# A nanobody against a rubrerythrin-domain protein

The target was a rubrerythrin diiron-binding domain-containing protein from a Candidatus Woesearchaeota archaeon: MKDITILKKVVAQELAAEKRYAEQVSMMCDGEVKEILAELKDEENRHKRECTVILKASDSKFNSDEFDKLIDMELNTLLCSSLPEMISFIELDIEREMEAAKLYEGYAEELHDEKLSNMLTNFMEDEKDHVEKLHAVLNKLKG

The starting binder was a nanobody of 113 residues: EVQLVESGGGVVQPGGSLRLSCVASRITVSNSAMAWYRQTPGNQRDWLATILRSGTTYYADSVKGRFTVSRDNAKNTVYLQMNSLRPEDTALYYCRDYDNLYWGQGTLVTVSS

Folding the sequences together gives this model.
């Protein structure tokens, strides 16, 4: 099923993004930046869970164990990132969010199920909002 | 599974140079943000440099001007060129794939007379 294949790609993207933000939160000592990154992590987790619910209902062989877990923000030893490293994180995040928005726009056009297409369109808009928030963070860090 | 294999470490005198290599499998280095870290015994890993997918690079102040990160897409390899080495650069050096959150096993650099 083409739609199931697309959803599996989306959930993998969202898991990778969630893990990336979780690690960045653990290494961030600026409280405002940390809260923004934690918010983005939680939104990627929500996207992941929305896809996982549908995949579990649509594919009896889908193993959801890896995707059902909330990524724990306290997995890493605390060491505050330097300013240049933080900037490199935010630049990476902007690149990935822009890529995800474009990818989800394309997937929404390919999906047969209109409800799934609308869901991915909403994900795309969320990723664009994330880009705006990340640019604000970047401006603050470079400021 | 993703594997990152560092090499090129060794013993060098102060003021010398080394080039570290990080060969990747199961990923394409040009599609990932790649970074270098180092670690001394009893300390946490220190970030040194990042190369983004765009090719944009960032460096820690302690190595800026002495270290250069680069990549060779045909060899699926990321490099760290280390010049003007100092005894405090003695450490285990790791490469990292930021997108997939993988670490290499490290390559040892010893700077001593």
């Amino acid at each position: 099923m083409k739609d199931i294949t697309i959803l599996k790609k989306v959930v993998a993207q969202e898991l990778a993004a969630e893990k990336r933000y979780a690690e960045q939160v653990s290494m961030m000592c600026d409280g405002e930046v940390k809260e923004i990154l934690a918010e983005l992590k939680d939104e990627e987790n929500r996207h992941k869970r929305e896809c996982t619910v549908i995949l579990k209902a649509s594919d009896s062989k889908f193993n959801s164990d890896e995707f059902d877990k909330l990524i724990d923000m306290e997995l890493n030893t605390l060491l505050c990132s330097s300013l240049p490293e933080m900037i490199s994180f935010i630049e990476l995040d902007i690149e990935r969010e822009m890529e995800a928005a474009k990818l989800y726009e394309g997937y929404a056009e390919e999906l047969h199920d209109e409800k799934l297409s609308n869901m991915l369109t909403n994900f795309m808009e969320d990723e664009k909002d994330h880009v705006e928030k990340l640019h604000a963070v970047l401006n603050k860090l470079k400021g | 599974e993703v594997q990152l294999v560092e090499s090129g470490g060794g013993v060098v005198q102060p003021g010398g140079s080394l080039r570290l290599s990080c060969v990747a499998s199961r990923i394409t280095v040009s599609n990932s943000a790649m970074a270098w870290y180092r670690q001394t015994p009893g300390n946490q890993r220190d970030w040194l440099a990042t190369i983004l997918r765009s090719g944009t690079t960032y460096y820690a102040d302690s190595v800026k001007g002495r270290f250069t990160v680069s990549r060779d897409n045909a060899k699926n390899t990321v490099y760290l060129q280390m010049n003007s080495l100092r005894p405090e650069d003695t450490a285990l050096y790791y490469c990292r794939d930021y997108d997939n959150l993988y670490w290499g096993q490290g390559t040892l650099v010893t700077v001593s007379s």

The site was mostly helical. One target helix presented Pro84, Ser88, Phe89 and Leu92 among the charged side chains of Glu85, Glu91, Glu95 and Arg96. Alongside lay Lys19, Arg20 and Glu23, and a loop carrying Leu79. The nanobody met this surface with all three CDR loops and part of its framework.

Numbering ran sequentially along each chain, without an antibody scheme, and both partners happened to have an Arg96. All structures and binding effects were model predictions, so experiments might tell a different story.

## Around target Pro84 and Glu85

Y59F in the binder was predicted to be on par with the starting design, which remained the current lead. This CDR2 residue only grazed target Pro84, as either tyrosine or phenylalanine, so the hydroxyl probably had little to do at the interface.

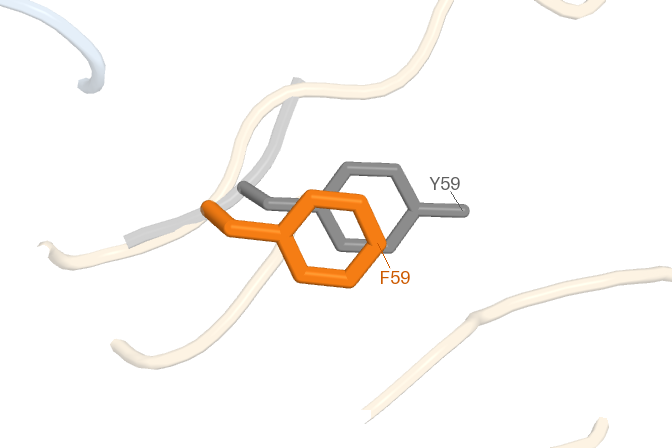
Y59F, with the old side chain gray and the new one orange; target residues, blue in close-ups, were too distant to be drawn here. In every panel, a dashed line is a polar contact in that particular model; the description keeps to bonds found in a majority of the models.

Y98G seemed to leave predicted affinity intact, and the current lead stood. In CDR3, Tyr98 had hydrogen-bonded to target Glu85 and rested against Phe89 and Leu92, whereas glycine merely brushed target Arg20 and Leu92. Losing a whole aromatic side chain at no apparent cost suggested that its contacts brought little net benefit.

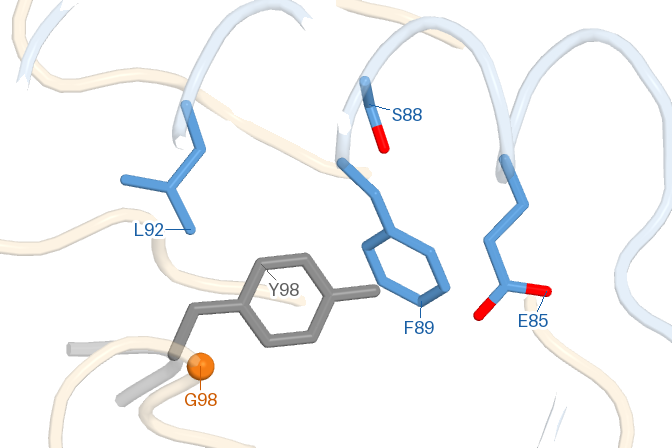
Y98G, with target Glu85, Ser88, Phe89 and Leu92.

## CDR2 and the target's glutamates

After R53S+T56K, predicted binding was better than that of the current lead. Binder Arg53 had formed a salt bridge with target Glu99, but it also lay against target Arg96, positive beside positive. Serine gave up these contacts and hydrogen-bonded to target Glu95, as its neighbour Ser54 now did too.

Binder Thr56 had made no lasting contact, while Lys56 formed a salt bridge with target Glu91, despite the like charge of target Lys142 nearby. Either relief of repulsion or the new polar bonds could have helped, and the two mutations were carried forward together.

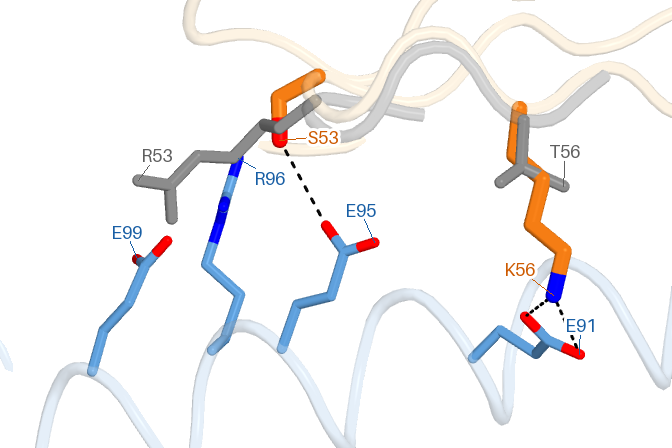
R53S+T56K, with target Glu91, Glu95, Arg96 and Glu99.

K56D was predicted to make a far poorer binder than the current lead, and was dropped. The mutant could not be placed reliably on the target, leaving no new contacts to inspect. Presumably aspartate both broke the salt bridge and brought a negative charge toward target Glu91.

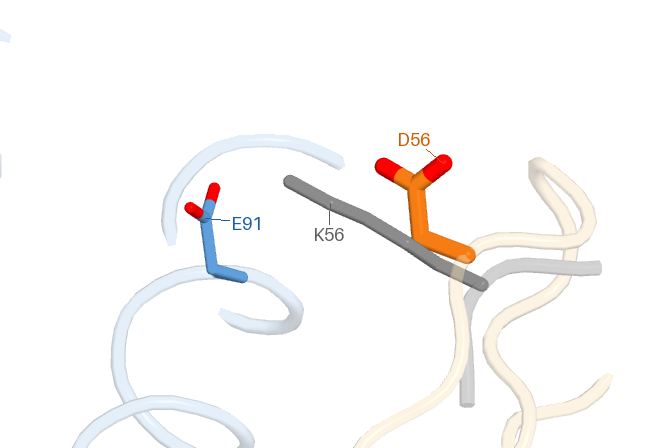
K56D, with target Glu91.

## CDR1 and CDR3 near target Leu92 and Arg96

N31T+S32N appeared to leave modelled affinity unchanged, and neither mutation was kept. Binder position 31 held its backbone hydrogen bond to target Arg96, a type of contact that can survive a change of side chain. Position 32 only skimmed that arginine, before and after.

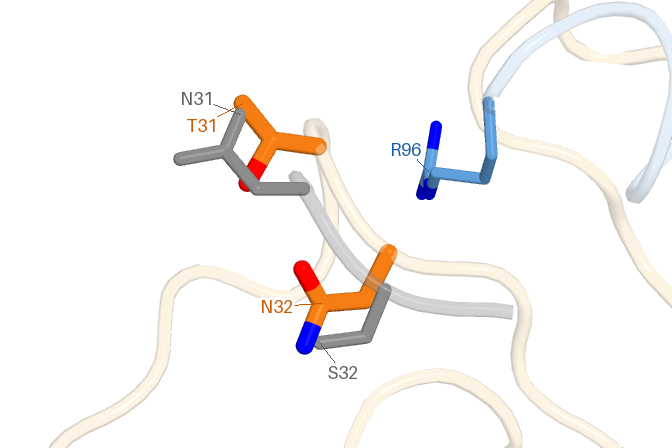
N31T+S32N, with target Arg96.

With N31T alone, computed binding was on par with that of the current lead, so Asn31 stayed. The backbone hydrogen bond to target Arg96 again persisted. This made it unlikely that the paired mutant had concealed a gain at one position behind a loss at the other.

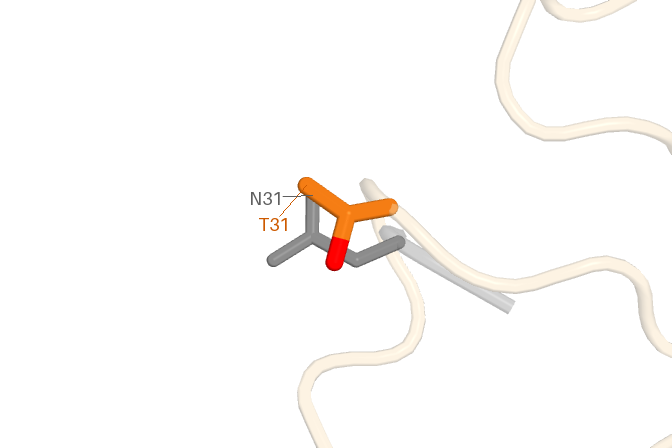
N31T, with no target residue near enough to be drawn.

Y98Q gave what was predicted to be a better binder, and it became the current lead. Glutamine gave up the tyrosine's hydrogen bond to target Glu85 and made only glancing contact with target Arg20, Phe89 and Leu92. The contacts did not explain the gain. Perhaps a flexible polar side chain suited this partly charged spot better than either a bulky ring or no side chain, although glycine had been tried in an earlier background.

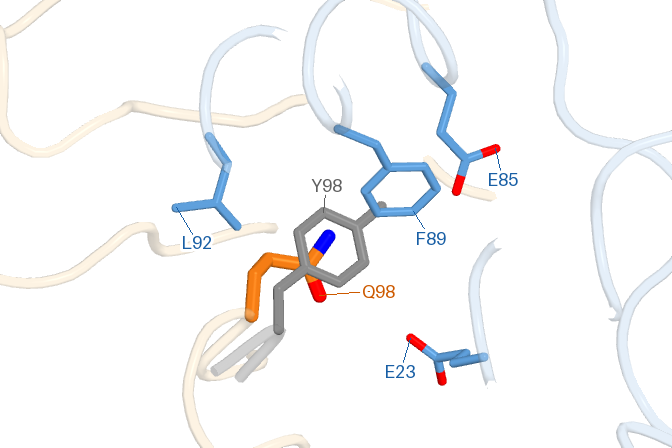
Y98Q, with target Glu23, Glu85, Phe89 and Leu92.

S32N on its own seemed to leave predicted affinity where it was, and was not adopted. Asparagine, like serine, hardly reached target Arg96, consistent with a peripheral position that accepted either small polar residue.

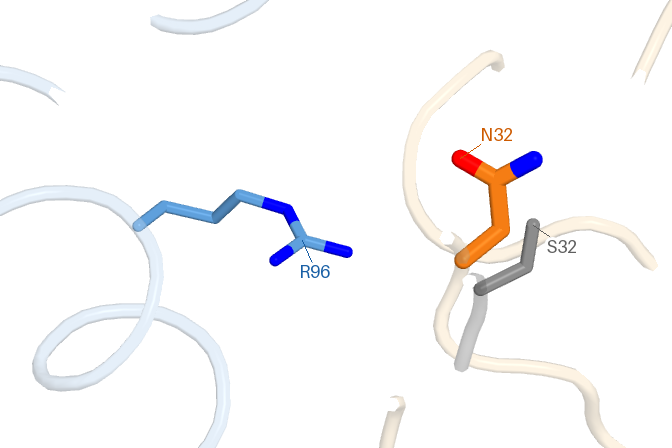
S32N, with target Arg96.

## The CDR2 and CDR3 flanks

After Y58R+R96H, predicted binding was far worse than that of the current lead, which was retained. Binder Tyr58 had lain against target Ile87, Ser88 and Glu91, and binder Arg96 had formed a salt bridge with target Glu23. No dependable bound arrangement emerged for the mutant. Histidine, shorter and mostly neutral, would be a poor substitute in that bridge, but losing the ring at position 58 could also have mattered.

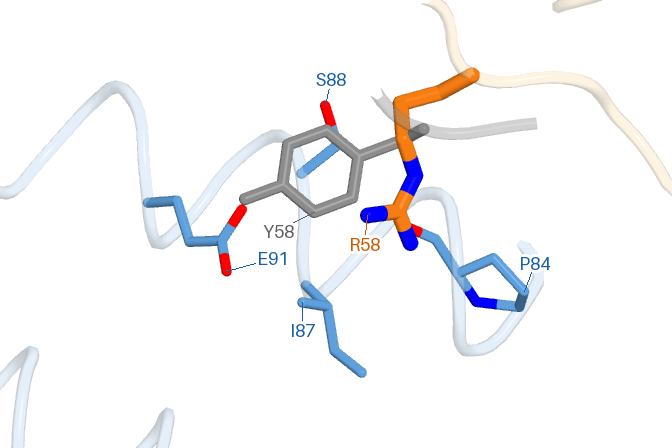
Y58R, with target Pro84, Ile87, Ser88 and Glu91.

Y59H+L101D yielded a binder expected to be far weaker than the current lead, and was set aside. Binder Tyr59 had only grazed target Pro84, while Leu101 had leaned on target Lys19; the mutant's placement was too uncertain to read. Aspartate might look a natural partner for lysine, but lysine also has a long hydrocarbon stem that leucine can cover. Losing that packing was a plausible cause, though tolerance of phenylalanine at position 59 did not clear histidine.

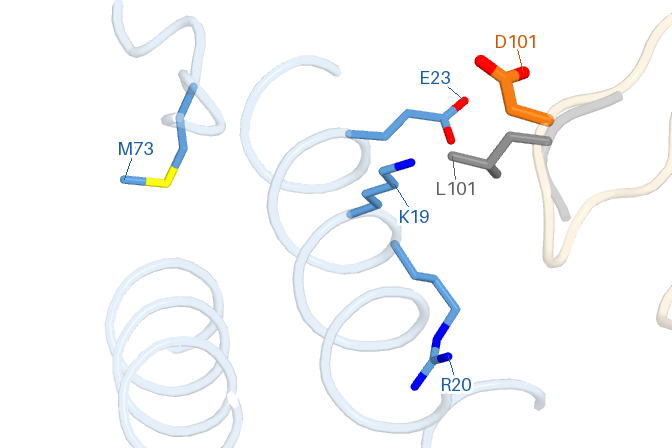
L101D, with target Lys19, Arg20, Glu23 and Met73.

S54R+R96E seemed to diminish modelled affinity sharply, and the current lead held. Binder Ser54 had hydrogen-bonded to target Glu95, and binder Arg96 had paired with target Glu23. With no convincing complex for the mutant, the reasons could only be inferred: the new glutamate may have repelled target Glu23, and arginine may have been too large for the serine's place.

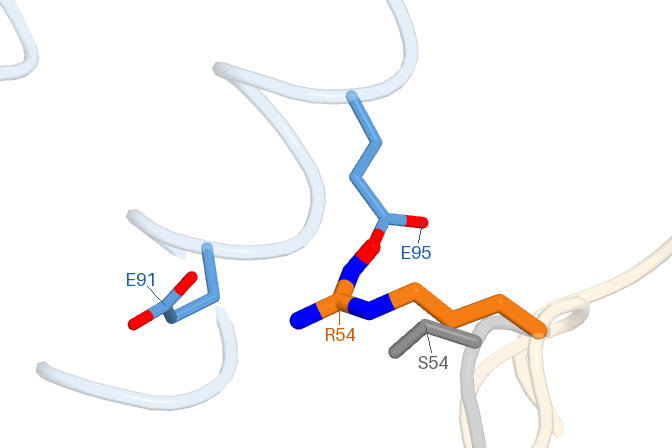
S54R, with target Glu91 and Glu95.

## The helix face from target Ser88 to Glu95

Computed binding after S53A+Y58H was better than that of the current lead, and both mutations were kept. Ala53 lost the serine's hydrogen bond to target Glu95, but binder Ser54 gained a backbone hydrogen bond to that residue. His58 no longer leaned on target Ile87, yet stayed against Ser88 and Glu91 and added a hydrogen bond to the latter. Elsewhere, binder Gln44 lost a hydrogen bond to the backbone of target Leu79. CDR2 may have settled more favorably against the glutamates, though neither mutation could be credited alone.

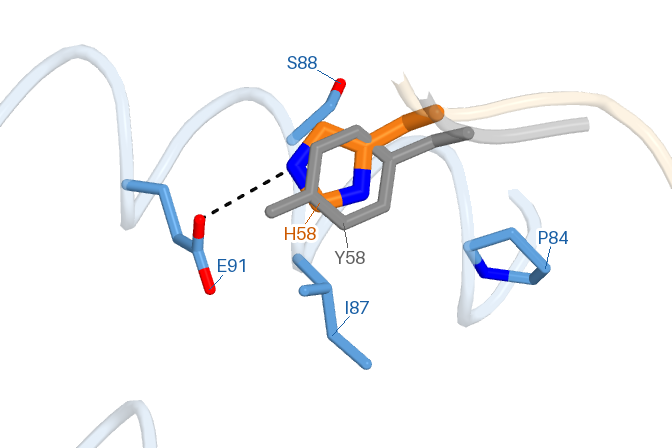
Y58H, with target Pro84, Ile87, Ser88 and Glu91.

T50V+K56R was predicted to give a poorer binder than the current lead, and went no further. Binder position 50 scarcely met target Ser88 in either form. Arg56 preserved the salt bridge to target Glu91 and added packing against it, but binder Ser54 lost its backbone hydrogen bond to target Glu95. One or both mutations may have nudged the loop out of position.

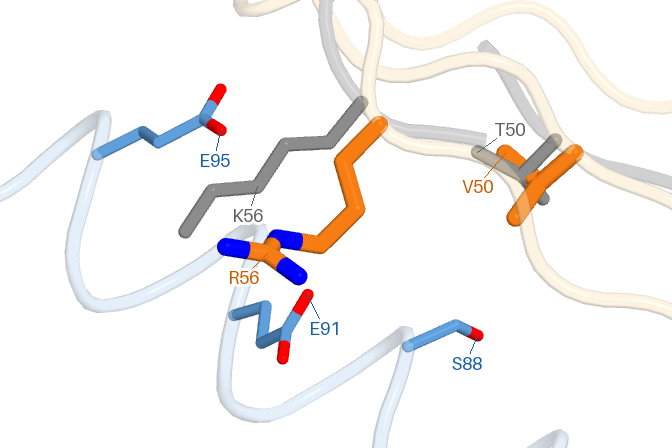
T50V+K56R, with target Ser88, Glu91 and Glu95.

A33F+R96S appeared to reduce predicted affinity greatly, and was discarded. Binder Ala33 had sat against target Leu92, and binder Arg96 had bridged to target Glu23, but the mutant found no trustworthy fit. Phenylalanine may have crowded the helix, and serine could not supply a salt bridge.

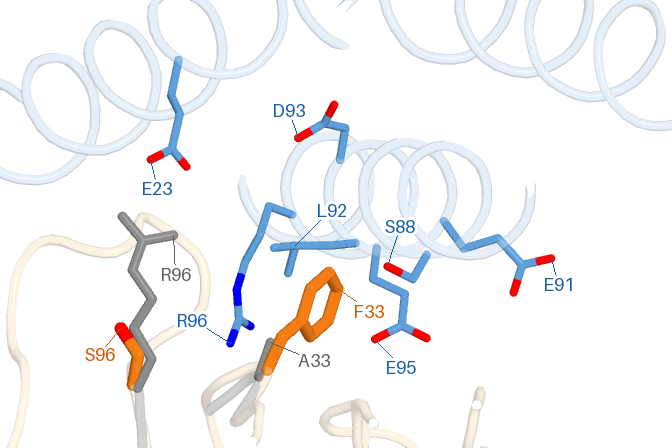
A33F+R96S laid onto the earlier design's pose, with target residues including Glu23, Ser88, Leu92 and Arg96.

After L52I, modelled binding was worse than that of the current lead, so Leu52 stayed. Both isomers nestled against target Glu91, Leu92 and Glu95. The mutant even gained hydrogen bonds, from binder Tyr37 to target Glu85 and from the binder's Ala53 backbone to target Glu95. The contacts therefore did not account for the loss, though isoleucine's branching near the backbone may have strained the loop.

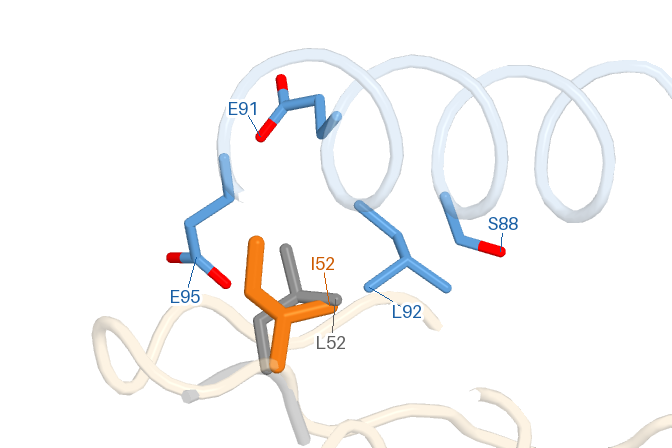
L52I, with target Ser88, Glu91, Leu92 and Glu95.

## The whole interface

The best design carried R53A+T56K+Y58H+Y98Q. Its interface was modelled with confidence, and it was predicted to bind far better than the starting nanobody.

Its sequence was: EVQLVESGGGVVQPGGSLRLSCVASRITVSNSAMAWYRQTPGNQRDWLATILASGKTHYADSVKGRFTVSRDNAKNTVYLQMNSLRPEDTALYYCRDQDNLYWGQGTLVTVSS

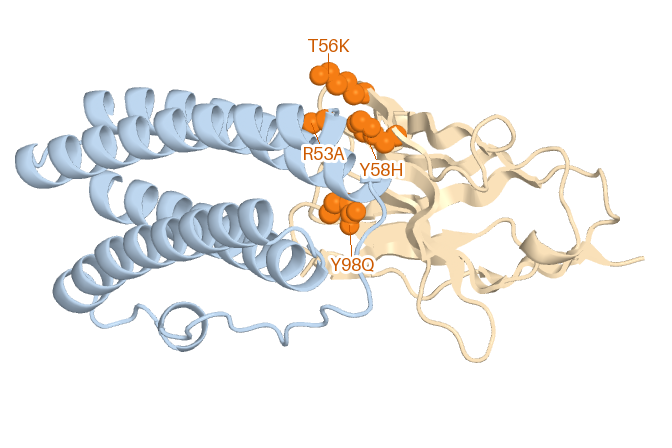
The final complex, with the target pale blue, the binder pale orange and the side chains that differed from the start as orange spheres.

So what did this target want? The predictions favored a CDR2 matched to its glutamates: Lys56 and His58 engaging target Glu91, Ser54 hydrogen-bonding to target Glu95, a small residue at position 53, and leucine at 52 against the helix. Binder Ala33 covered target Leu92, while framework Trp47 and Gln44, never varied, met target Pro84 and Leu79 respectively.

In CDR3, the favored design had glutamine at 98, Leu101 against target Lys19, and salt bridges from binder Arg96 to target Glu23 and from binder Asp99 to target Arg96. Binder positions 31, 32 and 59 tolerated conservative changes.

The predictions argued against an acid at binder position 56, isoleucine at 52, and T50V+K56R. They also disfavored every mutant that replaced binder Arg96, added bulk at 33 or 54, or put arginine at 58 or aspartate at 101, although each of those changes came paired with another. Overall, they favored complementary charges and side chains sized to fit, and extra contacts alone were no guarantee of better predicted binding.